Side-chain edits in a minibinder directed at a Streptomyces anti-sigma factor antagonist

The target is an anti-sigma factor antagonist from an unclassified Streptomyces, with the sequence: MRRSVATIEVDEDERGPWTVFRVQGELDLVTSPRIRRRVHAAVAGGRHDLVMDLSGVRFCDSSGVGVLVASRRLLRSCGGRLRLILPEAGEGHVARVLAALGVQRLFEVYEDVDGALAGPSH

The starting minibinder, which serves as the first template, has the sequence: PDYEDFLSEEEIREYRRKAREEGDPAAVFRMRAKVLERIEPNEENLELVREQFREDLRVVRIDEEKARELAERMERADPEEAKRILLEAARLV

The two are predicted to dock like this:
């Protein structure tokens, strides 16, 4: 039963051309398919520029990182973009795991959603 | 598919205990092999397993030559070979 083991919530918001997913909870093998489905649905609906706000993620394993990598590949294949907000360093096991797995090297990472929507200066 | 439909609550807790509390890098591969045994063995589901394995190999620590060999085999694997590859990866991490 999904509710008995559901440890992830995803809120979706549209901000101009961007779709913002705010993710709360645990991102692992059990929950990562929900993220995958949300990304695929957005792409199928013509939404190719995504911000994924992971600041509320309390746990992440290789499956969680894997779904982020797969999402990046899908979006790039259709000319889209994926921007991330990561949990704060210093507070978390999650931030350390993401750093060890090289997430900052693979992705455009921003401090918050407003920064991600603004993008780099030029 | 939603893997919660194919796994018991105890299996999910055990996976999370091994992955989260014990930091066992092999847990993901053993769980994917279990899921592969239970999902419908069609090409769509097999390709999903291949995709997930490609991503797992990018984030776990396995010798580069062995990871390349496993990835190449997985691209051509039927369900039984895919399960063997997952379990082999579990032994290598």
């Amino acid at each position: 039963m999904r509710r008995s083991v559901a440890t992830i919530e995803v809120d979706e918001d549209e901000r101009g051309p961007w779709t913002v997913f705010r993710v709360q909870g645990e991102l692992d093998l059990v929950t990562s398919p929900r993220i995958r489905r949300r990304v695929h649905a957005a792409v199928a609906g013509g939404r190719h520029d995504l911000v994924m706000d992971l600041s509320g993620v309390r746990f992440c394993d290789s499956s969680g990182v894997g779904v982020l990598v797969a999402s990046r590949r899908l979006l790039r294949s259709c000319g889209g973009r994926l921007r991330l907000i990561l949990p704060e360093a210093g507070e978390g096991h999650v931030a350390r795991v993401l750093a060890a797995l090289g997430v900052q090297r693979l992705f455009e990472v921003y401090e918050d959603v407003d920064g991600a929507l603004a993008g780099p200066s030029h | 598919p939603d893997y919660e439909d194919f796994l018991s609550e105890e299996e999910i807790r055990e996976y999370r205990r091994k992955a989260r509390e014990e930091g066992d890098p092999a847990a993901v591969f053993r769980m994917r092999a279990k899921v592969l045994e239970r999902i419908e063995p069609n090409e769509e589901n097999l390709e999903l397993v291949r995709e997930q394995f490609r991503e797992d190999l990018r984030v776990v620590r396995i010798d580069e030559e062995k990871a390349r060999e496993l990835a190449e085999r997985m691209e051509r694997a039927d369900p039984e070979e895919a399960k063997r590859i997952l379990l082999e990866a579990a032994r290598l991490v």

All structures and changes in binding described here are computational predictions, not measurements.

The first variant carries E51W and R54K, both in helix 3 of the binder, and is predicted to be tolerated, with no clear gain or loss. E51 forms a salt bridge with target R36, whereas the tryptophan rests against target R36 and A70. Packing by the large ring may compensate for the lost charge pair. Position 54 has no steady contact with the target as either arginine or lysine. The template is unchanged.

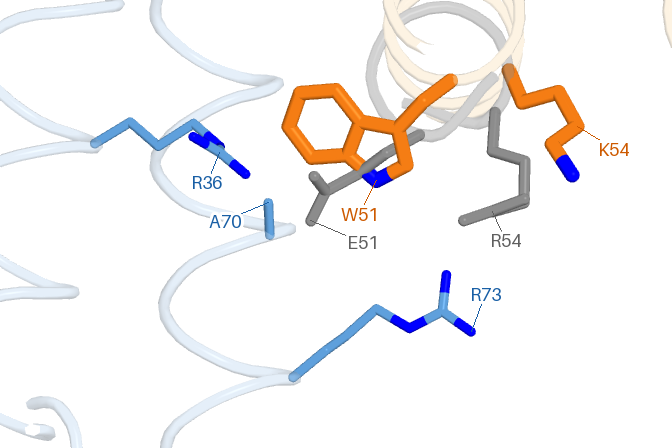
E51W and R54K near target R36, A70 and R73, with old side chains in gray, new ones in orange and target residues in blue. Dashes in these pictures mark polar contacts in a single prediction; the description keeps to bonds found in a majority of the models.

With R16M, in helix 1, the modelled interface deteriorates. R16 forms a salt bridge with target D28, and the methionine variant cannot be placed on the target with confidence. Methionine is long and flexible but uncharged, which suggests that reach alone is insufficient opposite this aspartate. R16 is retained.

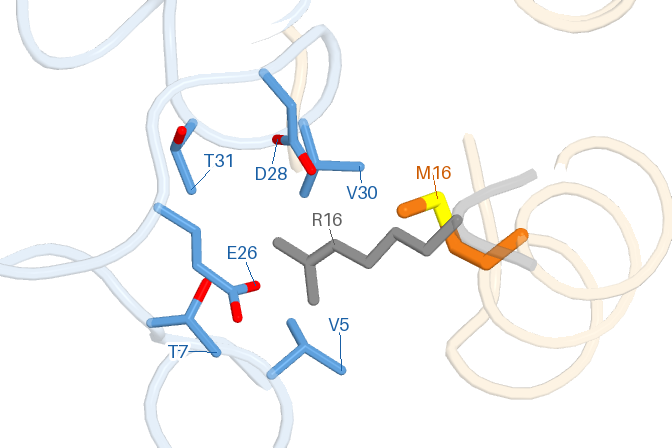
R16M laid onto the template's pose, with target E26, D28 and V30.

The next variant combines P1L and E4F in the binder's N-terminal loop, and predicted affinity decreases. In the template, P1 only grazes target P33 and R37, while E4 lies against target V5 and V30. The variant has no reliable pose, so its contacts are unknown and neither hydrophobic replacement can be blamed individually. Both are discarded.

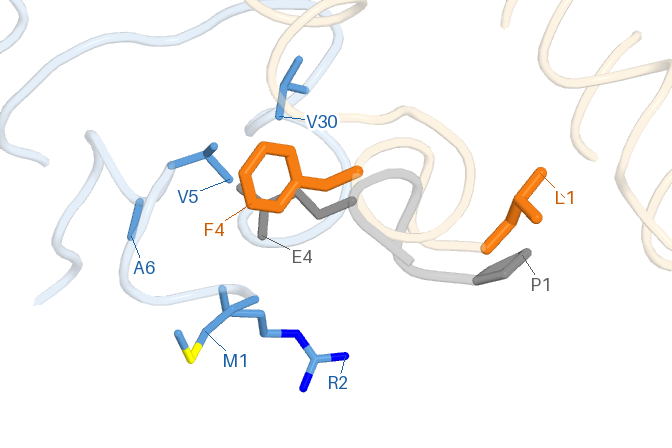
P1L and E4F laid onto the template's pose, with target R2, V5, A6 and V30.

Made alone, E4R is computed to be unfavorable. The glutamate's contacts with target V5 and V30 give way to an uncertain binding arrangement. Those contacts do not explain a preference for negative charge, although nearby target arginines such as R2 and R34 might repel an added cation. The template keeps E4.

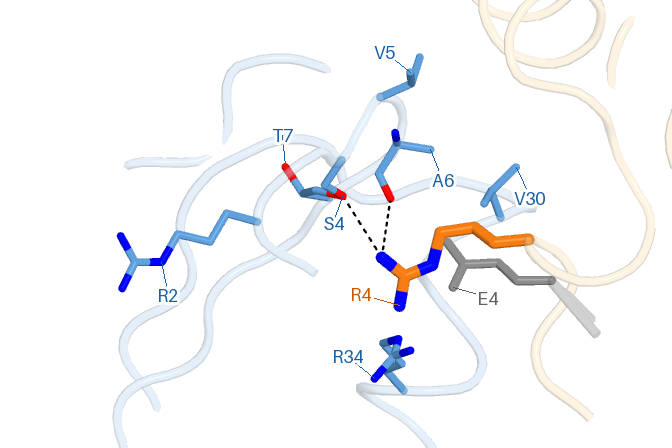
E4R with target R2, V5, V30 and R34.

R20N, in helix 1, leaves predicted affinity about level. R20 pairs with target E26 and leans on target F59. The asparagine gives up the salt bridge, keeps F59, and both touches and hydrogen-bonds to target H93, while binder R58 loses contact with target V69. The charge pair thus appears replaceable, but the edit is not adopted.

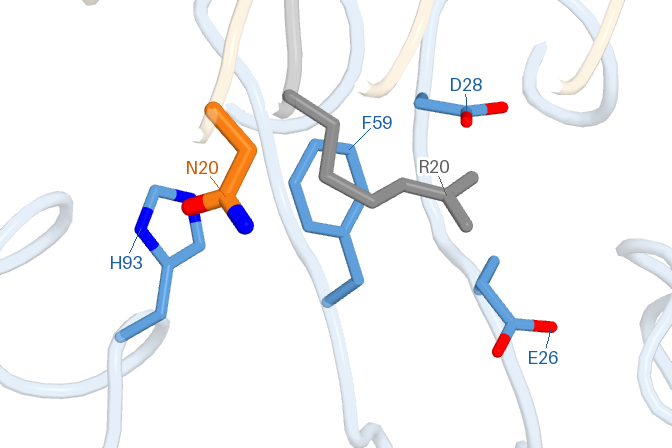
R20N with target E26, D28, F59 and H93.

The charge reversal E9K, earlier in helix 1, is predicted to be neutral. Glutamate and lysine both sit against target V5, presumably through their methylene groups, so the sign of the terminal charge seems to matter little. The template stays as it is.

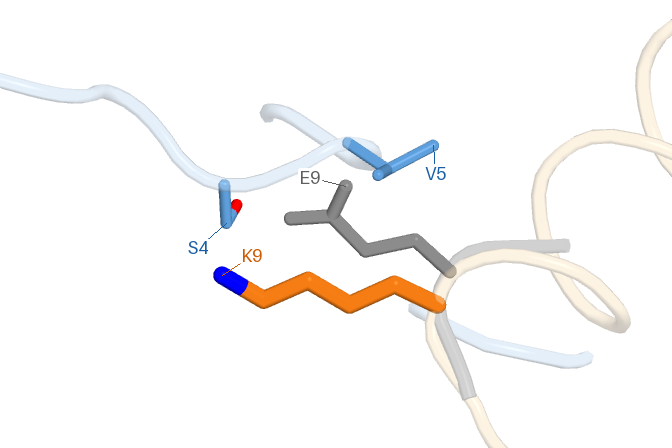
E9K beside target S4 and V5.

E51W returns together with V60E, in the loop after helix 3, and the pair brings no appreciable predicted change. The tryptophan exchanges the salt bridge to target R36 for packing against target R36, V67 and A70. V60 only brushes target S62, whereas E60 hydrogen-bonds to it. Elsewhere, binder L48 reaches target P33 and binder D56 bonds to target S63, while binder R58 leaves target V69. Added contacts need not make a better modelled interface, and neither edit is kept.

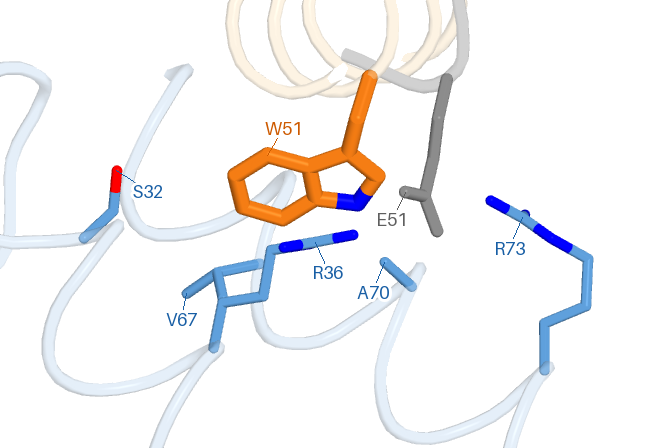
E51W with target R36, V67, A70 and R73.

E51N, on its own, is predicted to be tolerated without benefit. The asparagine forfeits the salt bridge with target R36 and finds no steady partner. Binder L48 and R58 also lose their contacts with target R36 and V69, respectively. These helix 3 interactions seem to contribute little in this template, which remains in place.

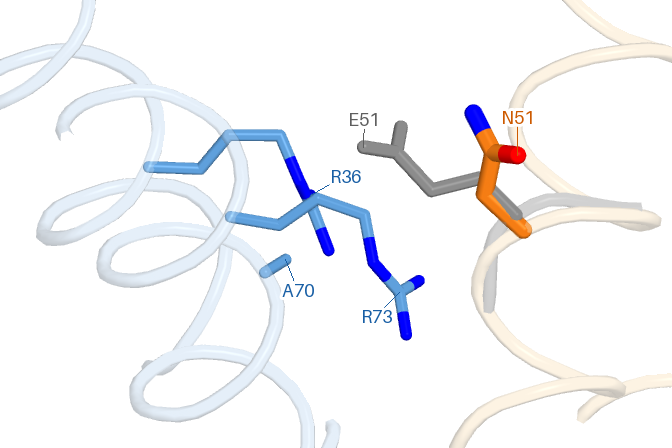
E51N with target R36, A70 and R73.

Y15K, in helix 1, produces a predicted loss. The tyrosine lies across target D28 and L29 and hydrogen-bonds to target D61, whereas the lysine variant yields no dependable complex. Although a cation might seem suited to two aspartates, the site probably prefers a flat ring for packing, tipped with a well-placed hydroxyl. Y15 stays.

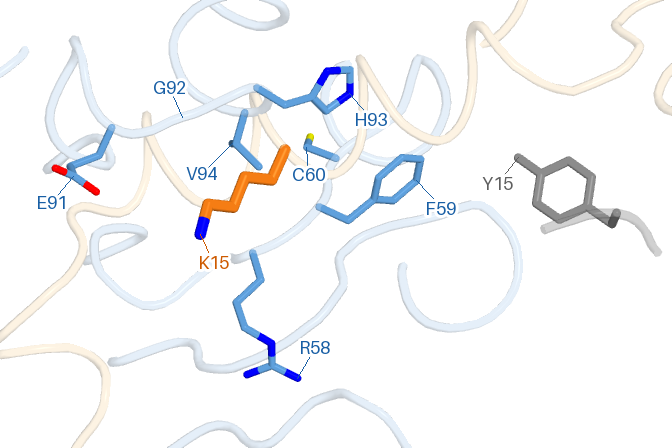
Y15K laid onto the template's pose, with target F59, C60, H93 and V94.

With R20Y, the modelled interface improves. The salt bridge to target E26 disappears, and the tyrosine keeps the contact with target F59 while adding target H93. Asparagine reaches the same two residues without a gain, so the advantage plausibly comes from setting a broad aromatic ring against their rings. This variant becomes the template.

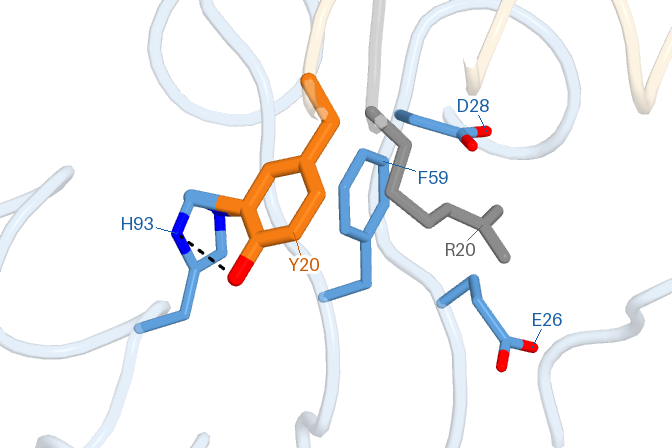
R20Y with target E26, D28, F59 and H93.

D2F in the N-terminal loop and V59Q in helix 3 together cause a large predicted loss. In the template, D2 forms a salt bridge with target R37, and binder V59 nestles against target S62 and L101. No trustworthy pose emerges for the variant. Removing the charge pair or putting an amide into a partly hydrophobic contact could each be costly, and both edits are dropped.

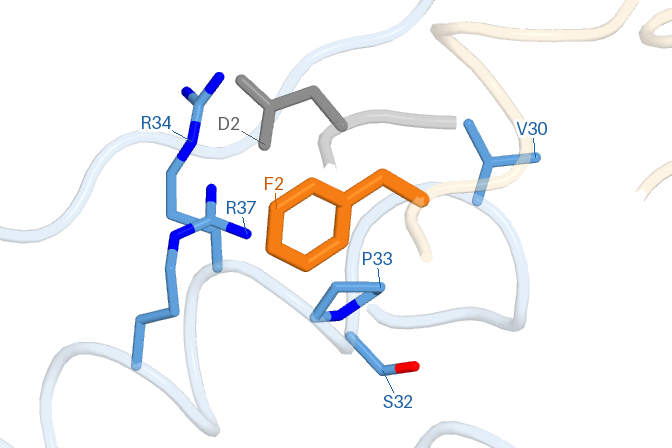
D2F laid onto the template's pose, with target P33, R34 and R37.

Pairing E4R with V28F, in helix 2, is predicted to be severely damaging. E4 contacts target V5 and V30, and binder V28 contacts target L29, but the variant's placement is unresolved. E4R is already unfavorable alone in the starting design. The phenylalanine may add crowding around L29, though no variant tests it separately. Neither edit is carried forward.

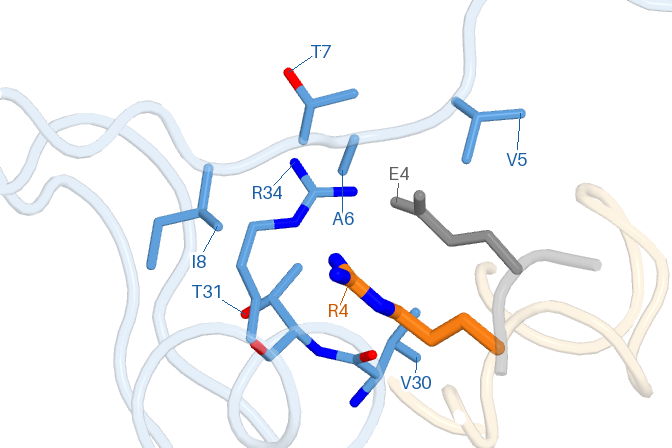
E4R laid onto the template's pose, with target V5, V30 and R34.

When D2E and E4Y are made together, predicted affinity decreases sharply. D2 pairs with target R37 and E4 rests on target V5 and V30, and neither replacement can be located reliably. D2E preserves the charge but lengthens the side chain. Every variant that replaces E4 fares worse, which casts suspicion on the tyrosine without clearing D2E. The template is retained.

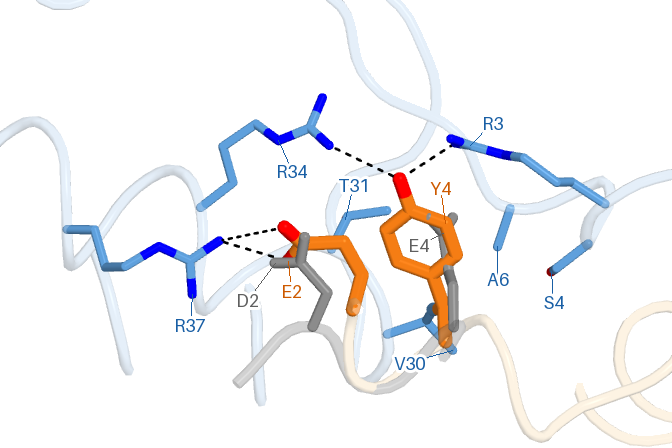
D2E and E4Y with target A6, V30, R34 and R37.

F29L, in binder helix 2, is computed to be neutral. Neither side chain holds a steady contact with the target. Binder I12 gains a contact with target V5, and binder R16 a hydrogen bond to that residue's backbone, but these indirect changes bring no clear advantage and the edit is set aside.

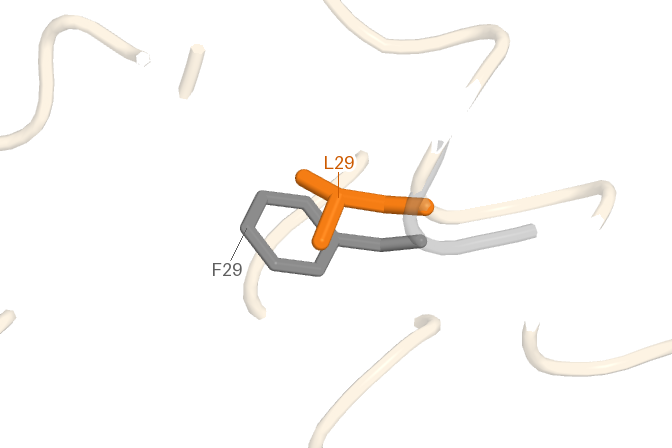
F29L, with no target residue close enough to be drawn.

The combination of I12V in helix 1 and E51R is computed to be unfavorable. I12 sits against target V30, and E51 both touches and forms a salt bridge with target R36. The variant has no well-defined binding mode. Since E51W and E51N are tolerated in the starting design, the lost bridge is an unlikely sole cause; repulsion from R36 or the shorter reach of valine is more plausible. Both edits are rejected.

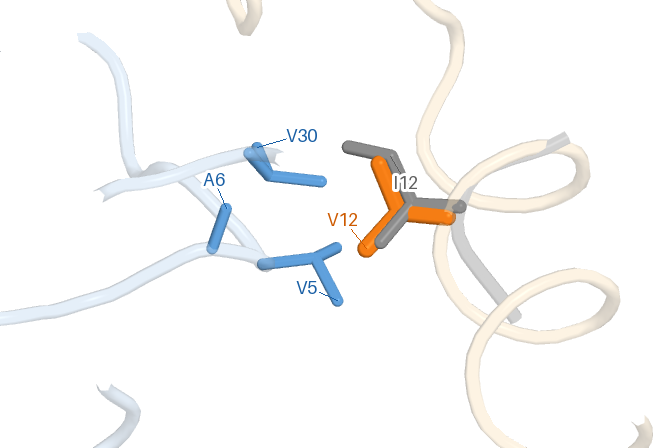
I12V with target V5, A6 and V30.

L48F and E51K, both in helix 3, give a predicted loss. Position 48 moves its contact from target R36 to target P33, and the lysine still touches R36 but cannot form a salt bridge with it. Binder I12 gains target V5, while binder Y3 and E55 lose target P33 and G66, respectively. A cation at position 51 again accompanies a loss, consistent with repulsion, although it is never tested alone. The template does not change.

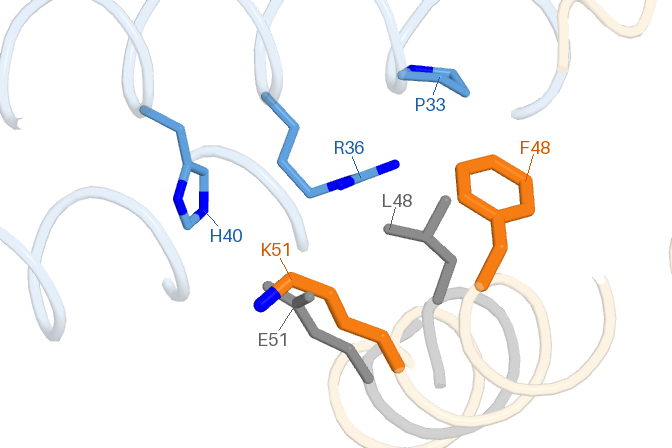
L48F and E51K with target P33, R36 and H40.

R32I in helix 2 and E64R in helix 4 are jointly predicted to be advantageous. R32 contacts target L29 and hydrogen-bonds to target S63, and the isoleucine keeps only the leucine contact. Binder Q52 now touches L29 and hydrogen-bonds to target R36 and S63, while binder Y3 loses target V30 and P33. Isoleucine may suit the nonpolar L29 while leaving room for Q52 to take over the polar role. Position 64 has no steady target contact before or after, but its contribution cannot be excluded. Both edits enter the template.

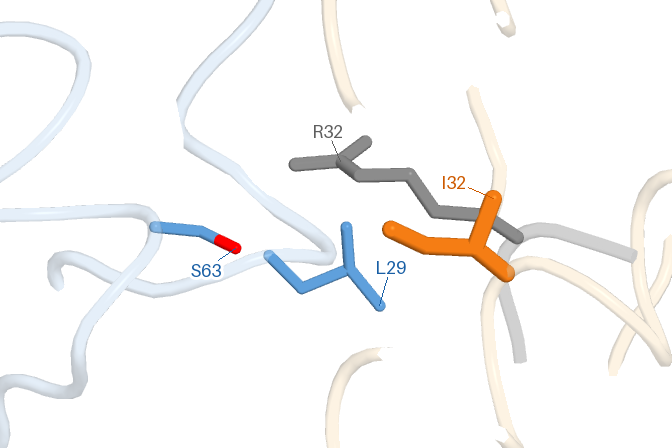
R32I with target L29 and S63.

With P1M, at the binder's N-terminus, predicted affinity increases. The proline has no steady contact in this template, and the methionine only skims target P33 and R37, while a salt bridge between binder D2 and target R34 is lost. These contacts do not explain the gain. The edit is carried forward.

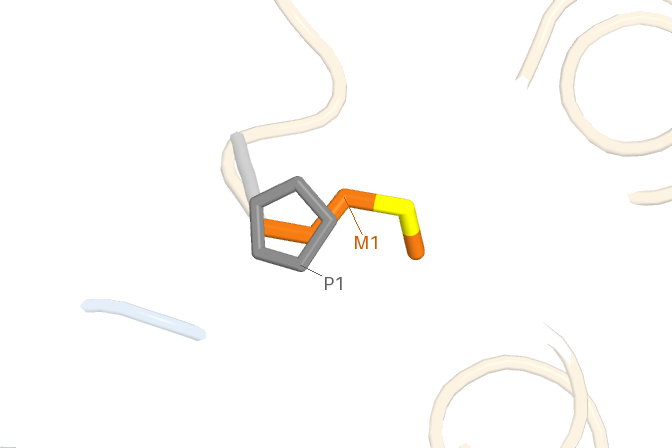
P1M, with no target residue near enough to be shown.

V35A in helix 2 and L48E in helix 3 together give a predicted gain. Neither position steadily touches the target before or after, but the binder shifts its pose. Binder E4 moves from target A6 to target V30, binder Y15 gains target D28, and binder E9 and I12 lose target V5. Binder R13 also comes close to the similarly charged target R2. The benefit is probably indirect and cannot be assigned to either edit alone. Both are kept.

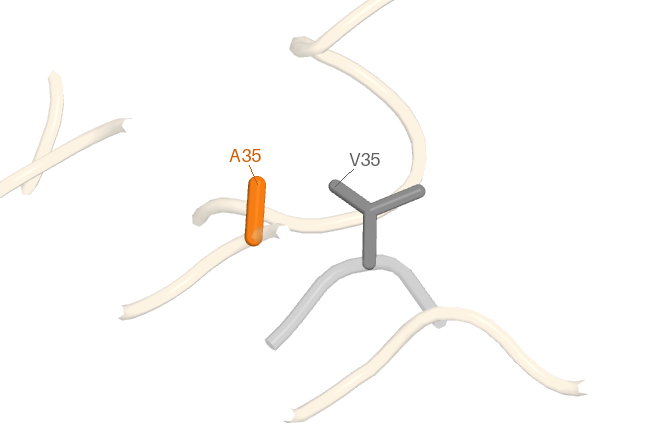
V35A, with the old binder laid onto the new pose and no target residue close enough to be drawn.

This variant is the best design overall. It carries P1M, R20Y, R32I, V35A, L48E and E64R, has a confidently modelled interface, and shows a large predicted gain over the starting design. Its sequence is: MDYEDFLSEEEIREYRRKAYEEGDPAAVFRMIAKALERIEPNEENLEEVREQFREDLRVVRIDREKARELAERMERADPEEAKRILLEAARLV

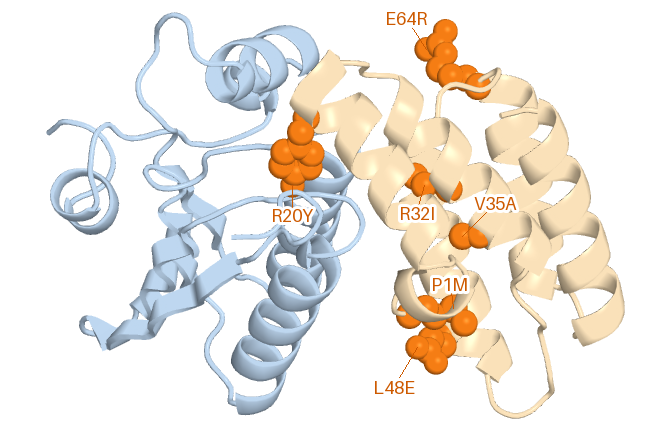
The whole final complex, with the target in pale blue, the binder in pale orange and side chains that differ from the start as orange spheres.

Taken together, the predictions favor a binder that covers target L29 and V30 with nonpolar surface and satisfies the acidic residues beside them. Binder Y3, Y15, V28, M31 and I32 surround L29, while binder E4, I12 and R16 meet V30. Helix 1 supplies the best-supported preferences, each tested by a single edit. Position 15 favors tyrosine, which hydrogen-bonds to target D61 and the backbone of L29. Position 16 favors arginine, paired with target D28. Position 20 also favors tyrosine, which in the final pose lies against target E26, D28 and F59 and hydrogen-bonds to D28.

Around this center, the predictions favor keeping the N-terminal loop acidic, with E4 retained and D2 paired with target R37. They are also consistent with compact aliphatic side chains at binder positions 12, 28, 32 and 59, although the evidence for these and for D2 comes from paired edits. In the final design, binder E55 supplies the salt bridge to target R36, and binder V59 rests on target S62 and S63. Binder positions 9, 29 and 54 accept the replacements tried, and position 51 accepts neutral ones. The predictions argue against trading away the ring of Y15 or the charge of R16, against arginine at position 4 and, less certainly, against aromatic residues at positions 2, 4 and 28 or a positive charge at position 51, opposite target R36.